A tryptophan, set among leucines, valines and a phenylalanine on a run of β-strands, is the landmark of this site on a ketosteroid isomerase-like protein from Geodermatophilus tzadiensis. An 89-residue minibinder lays its own strands across that surface. The structures here are models, so every effect on binding is a prediction rather than a measurement.

Target sequence: MGLEQLVVDFFGRVRAGDRVGARALWAPDAVWHITGSHHLTGDHRIDAYLDLLGEWFRDHPDYRGEWVSSQSHGDDFVVVHARTTGGDRPGTATVLLVYRVADGLLQEGWALFADPRYPA

Starting binder: EEELEVDFEELAEKVAEFVRKKIKGVSEVVVTVELDEEGEIKVRVRTENEEFVVVVDEAEEDTVEIALFFRIGDKIYLFTLEYKKKKRR

Here is the predicted structure of the unmutated complex.
């Protein structure tokens, strides 16, 4: 069983609106980092981040994420190439998502947007 | 007459220069750019210490976006850069 499946499971829970199931995949003290100069940029405790995601999806039902590819790096990282559309911005945004995994749980994550309109 | 193309040698040079600027103490950076079996641009980046995870995205017509991830010890490095395609003569 590869590290990538844990991230796939997380994405599935989020898309299904399963906040409890999504949270269960993360360590208690996990943190999510959003880079750039977006109003959400910063370090978020995972509970706060999942609440923000829930609000985001409610406010932007047209928001879509495309899983383009993924790969494991070392024994402890998953890297996802994704594209997003919809929400409050035009066009497609390219994003790199990085997850650190330990003890069968997501421990830390990063979102890095490649689009200059979402600077890192 | 605005036909756009990627100059693989130039792209490799720009990526290598970018990496050397971002990572202090790295004296050798090897970048290769080629087409994979599906015809997509593949970029590989190696230093003496690490091979990077590299994502290449051509969603925009006039640019190539490149995202890089690597780790040295406990430190994580995440970068993006943009390559503007060249006009063909």
């Amino acid at each position: 069983m590869g590290l990538e499946q844990l991230v796939v499971d997380f994405f599935g829970r989020v898309r299904a609106g399963d906040r409890v199931g999504a949270r269960a995949l993360w360590a208690p003290d996990a943190v999510w980092h959003i880079t750039g100069s977006h109003h959400l940029t910063g370090d978020h405790r995972i509970d706060a981040y999942l609440d923000l995601l829930g609000e985001w999806f409610r406010d932007h039902p047209d928001y879509r994420g495309e899983w383009v590819s993924s790969q494991s790096h070392g024994d402890d990282f998953v890297v996802v190439h994704a594209r997003t559309t919809g929400g409050d911005r035009p066009g497609t945004a390219t994003v790199l998502l990085v997850y650190r995994v330990a003890d069968g749980l997501l421990q830390e994550g990063w979102a890095l947007f490649a689009d200059p309109r979402y600077p890192a | 007459e605005e036909e756009l193309e990627v100059d693989f040698e130039e792209l490799a040079e720009k990526v290598a220069e970018f990496v050397r600027k971002k990572i202090k103490g790295v004296s050798e950076v090897v970048v290769t750019v080629e087409l994979d079996e599906e015809g997509e641009i593949k970029v590989r980046v190696r230093t003496e210490n690490e091979e990077f995870v590299v994502v290449v995205d051509e969603a925009e017509e006039d640019t190539v976006e490149i995202a890089l991830f690597f780790r040295i010890g406990d430190k994580i490095y995440l970068f993006t850069l943009e390559y503007k395609k060249k006009k063909r003569r």

The binder's V53, V55, A67, F69, I76 and L78 cover a largely nonpolar patch that includes target V79, L96, V98, W110 and L112. Polar binder residues such as D57, E65 and R71 line the edges. Each trial makes one or more substitutions in the template, the best binder so far, and is compared with it.

## Trial 1: V55L

Binder V55, on strand 3, rests against target H81 and L96. With leucine here, predicted binding is weaker. L55 reaches the same partners, so its extra carbon adds no new contact. Valine's branching close to the backbone may simply suit the strand better.

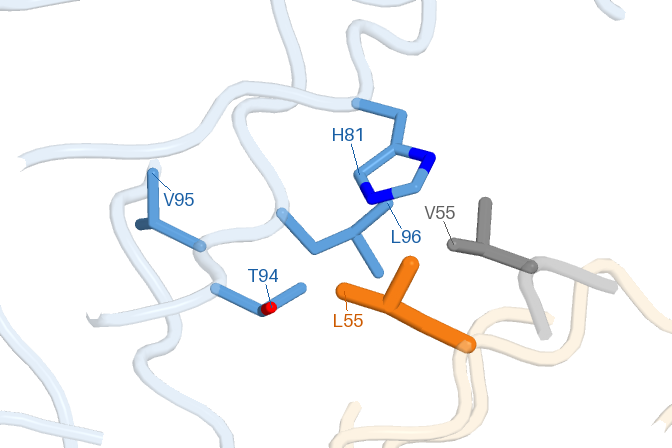
V55L beside target H81, T94 and L96, with the old side chain gray, the new one orange and target residues blue. These views use one predicted model apiece and draw its polar contacts as dashes; the text goes by what most predictions agree on, which may be fewer bonds.

## Trial 2: V56D

The next binder residue, V56, only grazes target H81. Aspartate scores below the template. D56 is just as peripheral, but binder D57 loses its hydrogen bond to target H81, and binder E65 moves against the similarly charged target D115. A charge at 56 may unsettle the strand and so disturb its neighbours.

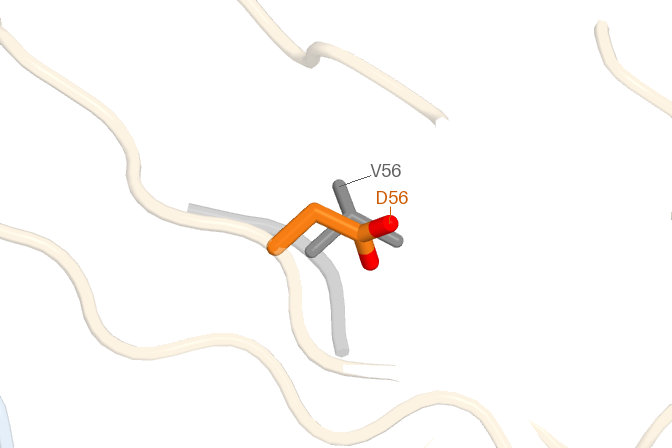
V56D, with no target residue near enough to be drawn.

## Trial 3: E50R/V55L/F79Y

Binder E50, in a loop, hydrogen-bonds to target H73. V55 meets target H81 and L96, and F79 skims target L112. The combination underperforms in silico. R50 finds no lasting partner, while L55 and Y79 keep the old contacts. V55L was unfavorable alone, so the lost hydrogen bond need not be the cause.

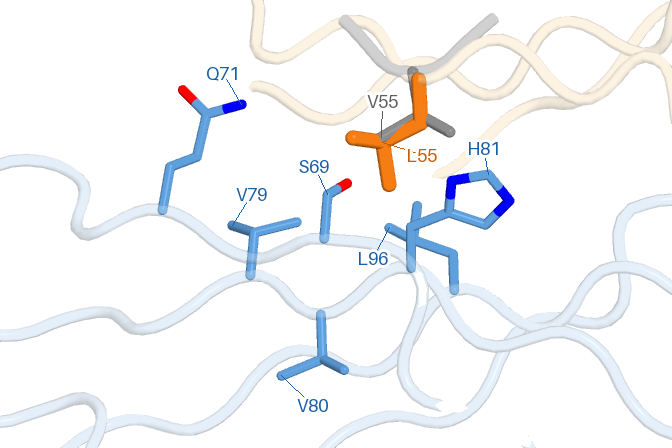
V55L among target Q71, V79, H81 and L96.

## Trial 4: D57A/R71D/E82T

Binder D57 hydrogen-bonds to target H81 and T94 and forms a salt bridge with target R83. R71 pairs with target D76 and leans on target F77, while E82 has no regular contact. Predicted binding is far weaker, and the binder cannot be placed reliably. Alanine cannot make D57's bonds, and D71 would put an acid near target D76. Either could contribute.

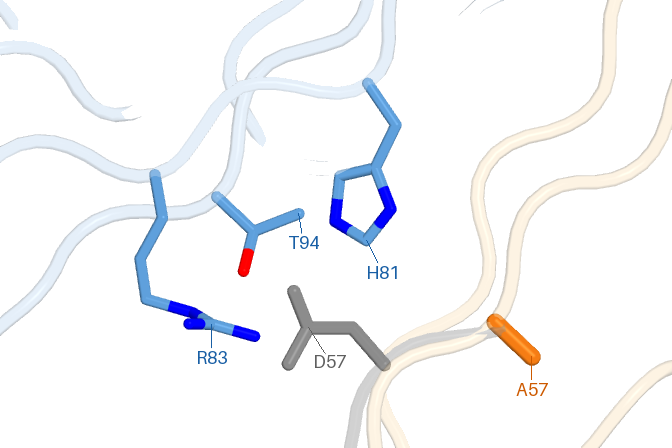
D57A with target H81, R83 and T94.

## Trial 5: E65D

On strand 4, binder E65 hydrogen-bonds to target T94 and touches A114. Shortening it to aspartate is predicted to be harmless, and the template stays. D65 keeps target A114, gives up the hydrogen bond and sits near the negative charge of target D115. Binder A67 gains contact with target L112 and A114 as D57 leaves H81, so the shifts may cancel.

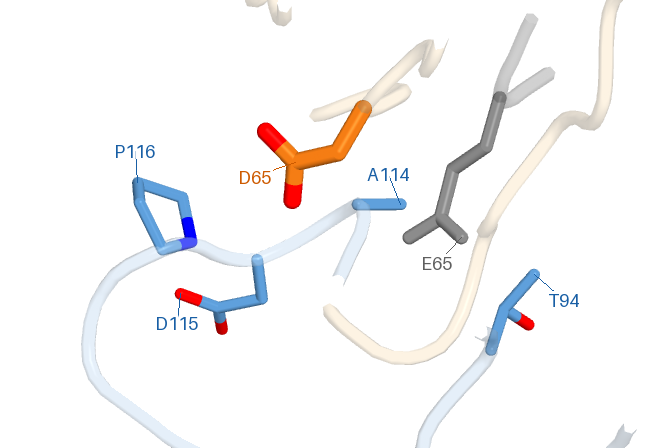
E65D near target T94, A114, D115 and P116.

## Trial 6: V53N/A59E/L78I

Binder V53 nestles against target Q71, H73 and V79, and L78 against target W110 and L112. A59, in a loop, brushes target R83. This variant scores far below the template, with no dependable binding position. A polar amide at 53 and altered branching at 78 could each spoil nonpolar packing, but their effects cannot be separated from that of A59E.

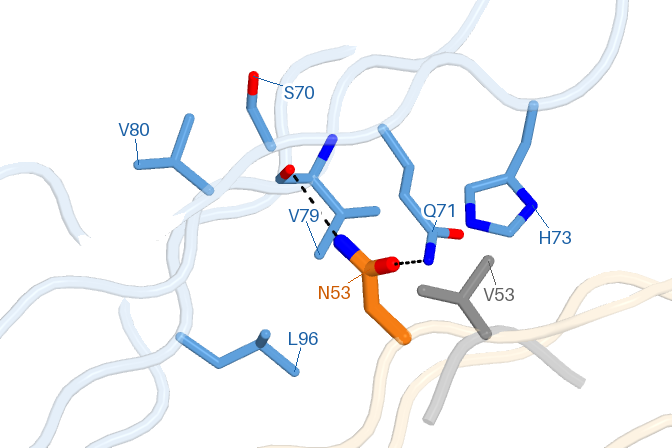
V53N among target Q71, H73, V79 and L96.

## Trial 7: V53I/R71Y/E82Q

These substitutions replace binder V53 beside target V79, R71 with its salt bridge to target D76, and the uninvolved E82. Together they are predicted to be very harmful, and the docking is again uncertain. Added bulk at 53 and the missing charge at 71 are both plausible causes.

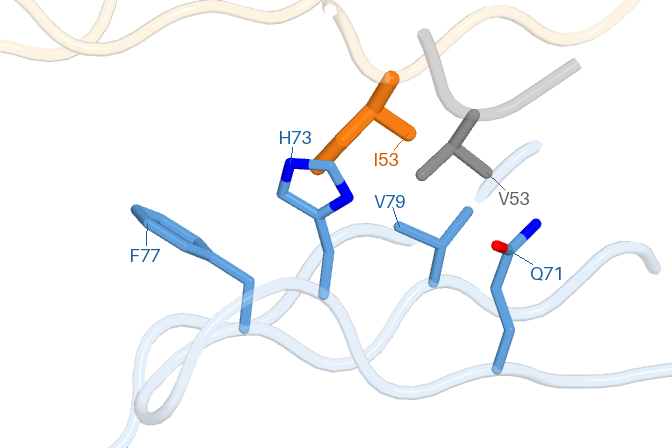
V53I with target Q71, H73, F77 and V79.

## Trial 8: V53L

Here only binder V53 changes, in its niche between target Q71, H73 and V79. Leucine underperforms in silico. The model gives no trustworthy placement from which to read contacts. Since leucine is also nonpolar, the result suggests that valine's size or shape matters.

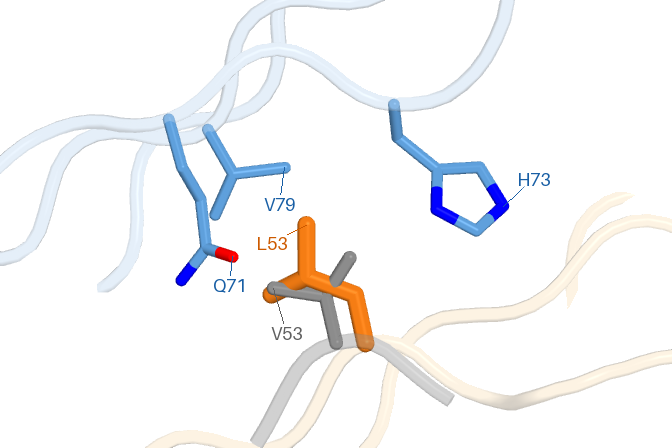
V53L against target Q71, H73 and V79.

## Trial 9: E60S

Binder E60 lies in a loop, at the fringe of target T92. Serine scores level with the template and is not kept. S60 makes no persistent contact, and binder D57 settles against target R83. The glutamate apparently contributes little here.

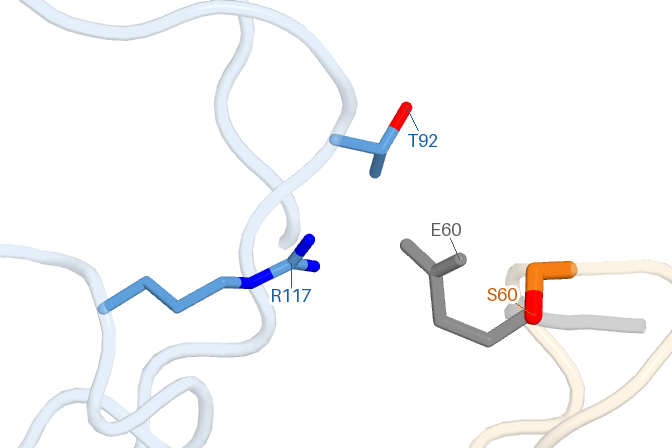
E60S near target T92 and R117.

## Trial 10: E60N

Asparagine now replaces the same binder glutamate beside target T92. Predicted binding is essentially unchanged. N60, like serine, stays clear of the target, as one might expect at a tolerant, exposed position.

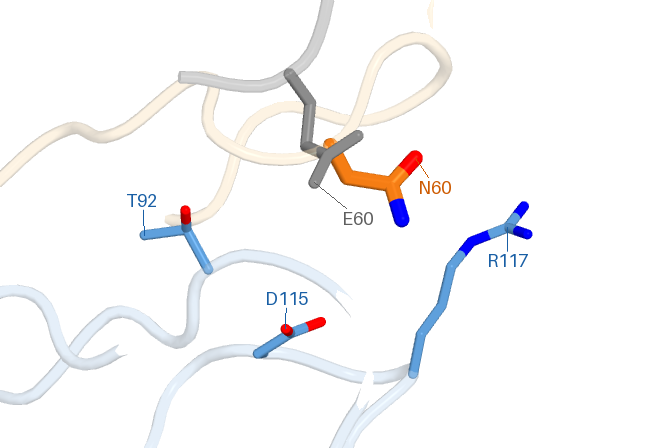
E60N near target T92, D115 and R117.

## Trial 11: E65D/L68Q/F79Y

Binder E65 contacts target T94 and A114, while L68 and F79 lightly touch target L96 and L112, respectively. The set performs about as well as the template in silico and is not adopted. D65 lies against target A114 and D115, and Q68 and Y79 remain marginal. Binder D57 trades target H81 and R83 for the backbone of T94, which suggests that its partners are somewhat interchangeable.

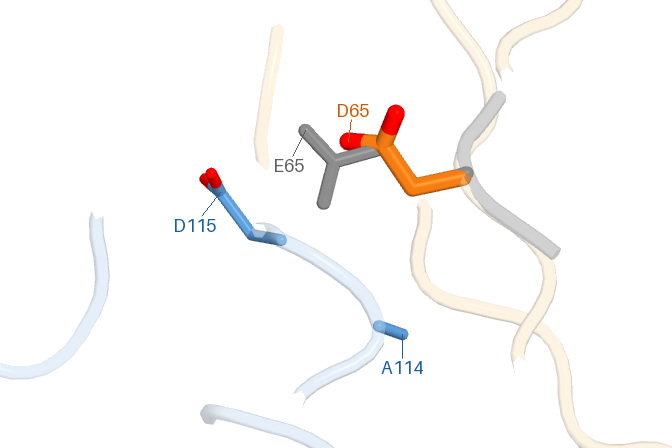
E65D by target A114 and D115, with the old binder overlaid on the new pose.

## Trial 12: T80N

On strand 5, binder T80 sits against target L112 and A114. Asparagine scores above the template, and this variant takes its place.

N80 hydrogen-bonds to the backbone of target F113 and A114. Its amide can both donate and accept hydrogen bonds, a good match for exposed backbone. Binder V55 also gains target T94, and D57 again switches from H81 and R83 to the T94 backbone. That switch brought no gain in trial 11, so the bonds made by N80 are the likelier explanation.

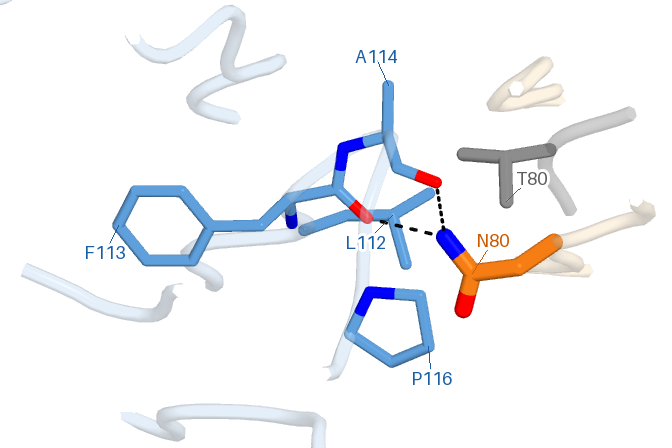
T80N with target L112, F113, A114 and P116.

## Trial 13: V56A/E65F/F79L

In the template carrying N80, binder E65 presses on target A114 and D115, acid beside acid. V56 and F79 only skirt target T94 and L112, respectively. Predicted binding is far stronger, and all three substitutions join the template.

F65 spreads over target A114, D115 and P116, while A56 and L79 stay peripheral. The ring removes a likely repulsion and offers a flat face to proline, a common partner for aromatic side chains. That makes F65 the probable contributor, though this trial cannot divide the credit.

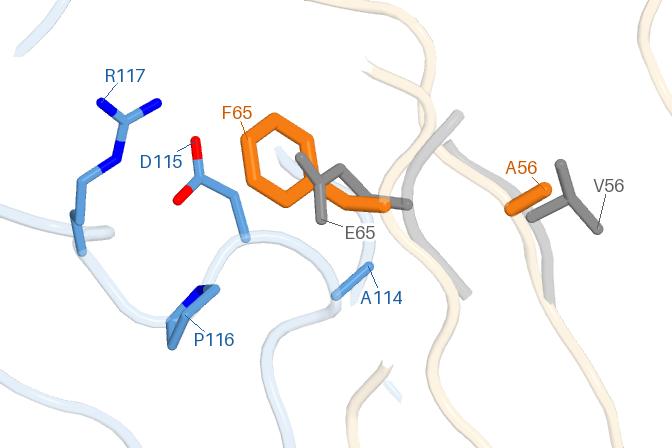
E65F and V56A, with target A114, D115, P116 and R117.

## Trial 14: E51L/F65G/R71L

Binder E51 has no stable partner, and F65 covers target A114 through P116. R71 now hydrogen-bonds to the backbone of target H73, besides contacting D76 and F77. The variant falls far below the template in silico. L51 reaches target H73 and L71 touches H73 and F77, but the arginine's polar bonds are gone and G65 hardly meets A114. The new nonpolar contacts seem a poor exchange.

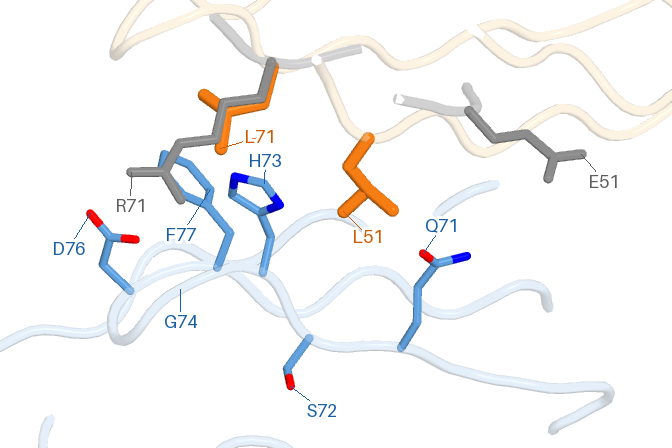
R71L and E51L around target H73, D76 and F77.

## Trial 15: F65G

This trial removes only the binder's ring over target A114, D115 and P116. It is predicted to be harmful. G65 retains just a faint contact with A114, and a new salt bridge from binder E38 to target R83 does not make up the difference. Glycine is uncharged too, so phenylalanine probably offers useful packing or strand stability beyond removing an acid. The drop is smaller than in trial 14, hinting that E51L, R71L or both added to that loss.

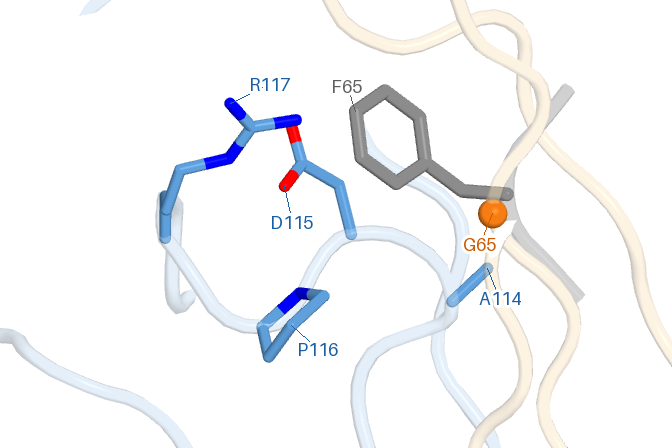
F65G opposite target A114, D115, P116 and R117.

## Trial 16: V53L/F69Y/R71W

Binder V53 contacts target Q71, V79 and L96, F69 contacts target H73, V79 and V98, and R71 bonds to target H73 and D76. With all three replaced, predicted binding is far weaker. L53 shifts from target L96 to S70, and Y69 hydrogen-bonds to target Q71 and H73 but leaves V98. W71 lies on target H73 and F77 without a salt bridge. The new hydrogen bonds apparently cannot offset the lost packing and charge pairing.

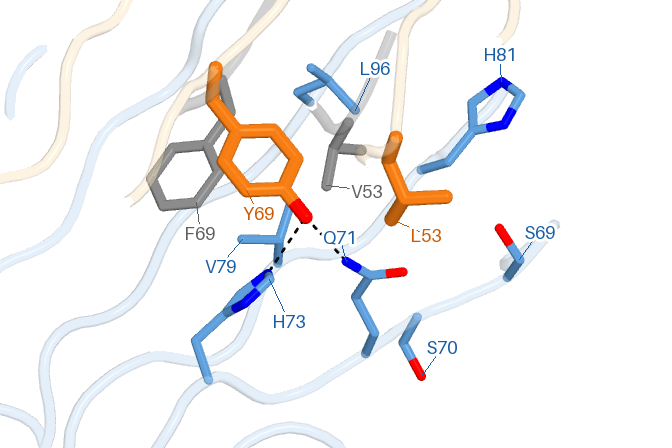
V53L and F69Y among target S70, Q71, H73, V79 and L96.

## The resulting design

The best design comes from trial 13 and carries V56A/E65F/F79L/T80N. It scores far above the starting binder, and its interface is modelled with confidence.

Final binder: EEELEVDFEELAEKVAEFVRKKIKGVSEVVVTVELDEEGEIKVRVRTENEEFVVVADEAEEDTVFIALFFRIGDKIYLLNLEYKKKKRR

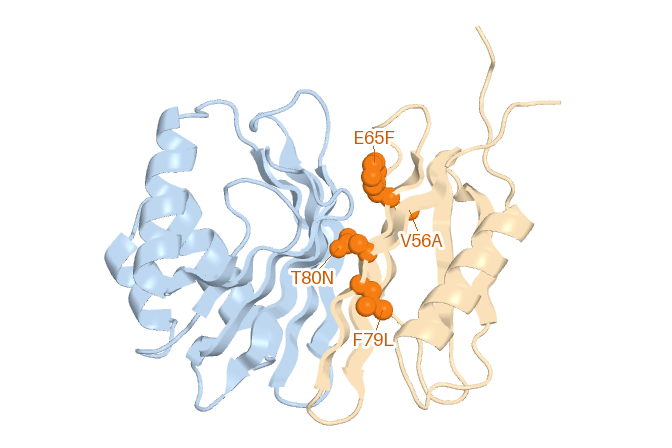
The whole final complex, with the target pale blue, the binder pale orange and side chains that differ from the start as orange spheres.

## What this target wants

The predictions favor compact valines at binder positions 53 and 55, over target V79, H81 and L96, where leucine is unfavorable at either position. Binder A67, F69, I76 and L78 complete the nonpolar cover out to target W110, though none was varied alone.

Along target F113 to P116, the models favor asparagine at binder 80 for backbone hydrogen bonds and phenylalanine at 65 for packing. They also support keeping binder D57 by target T94 and R71 by target D76. Every variant lacking either fared far worse in silico, although always with other substitutions present.

Binder position 60 appears tolerant, and 79 only marginally involved. The predictions argue against aspartate at 56, glycine in place of F65, extra bulk at 53 and 55, and giving up the positive charge at 71.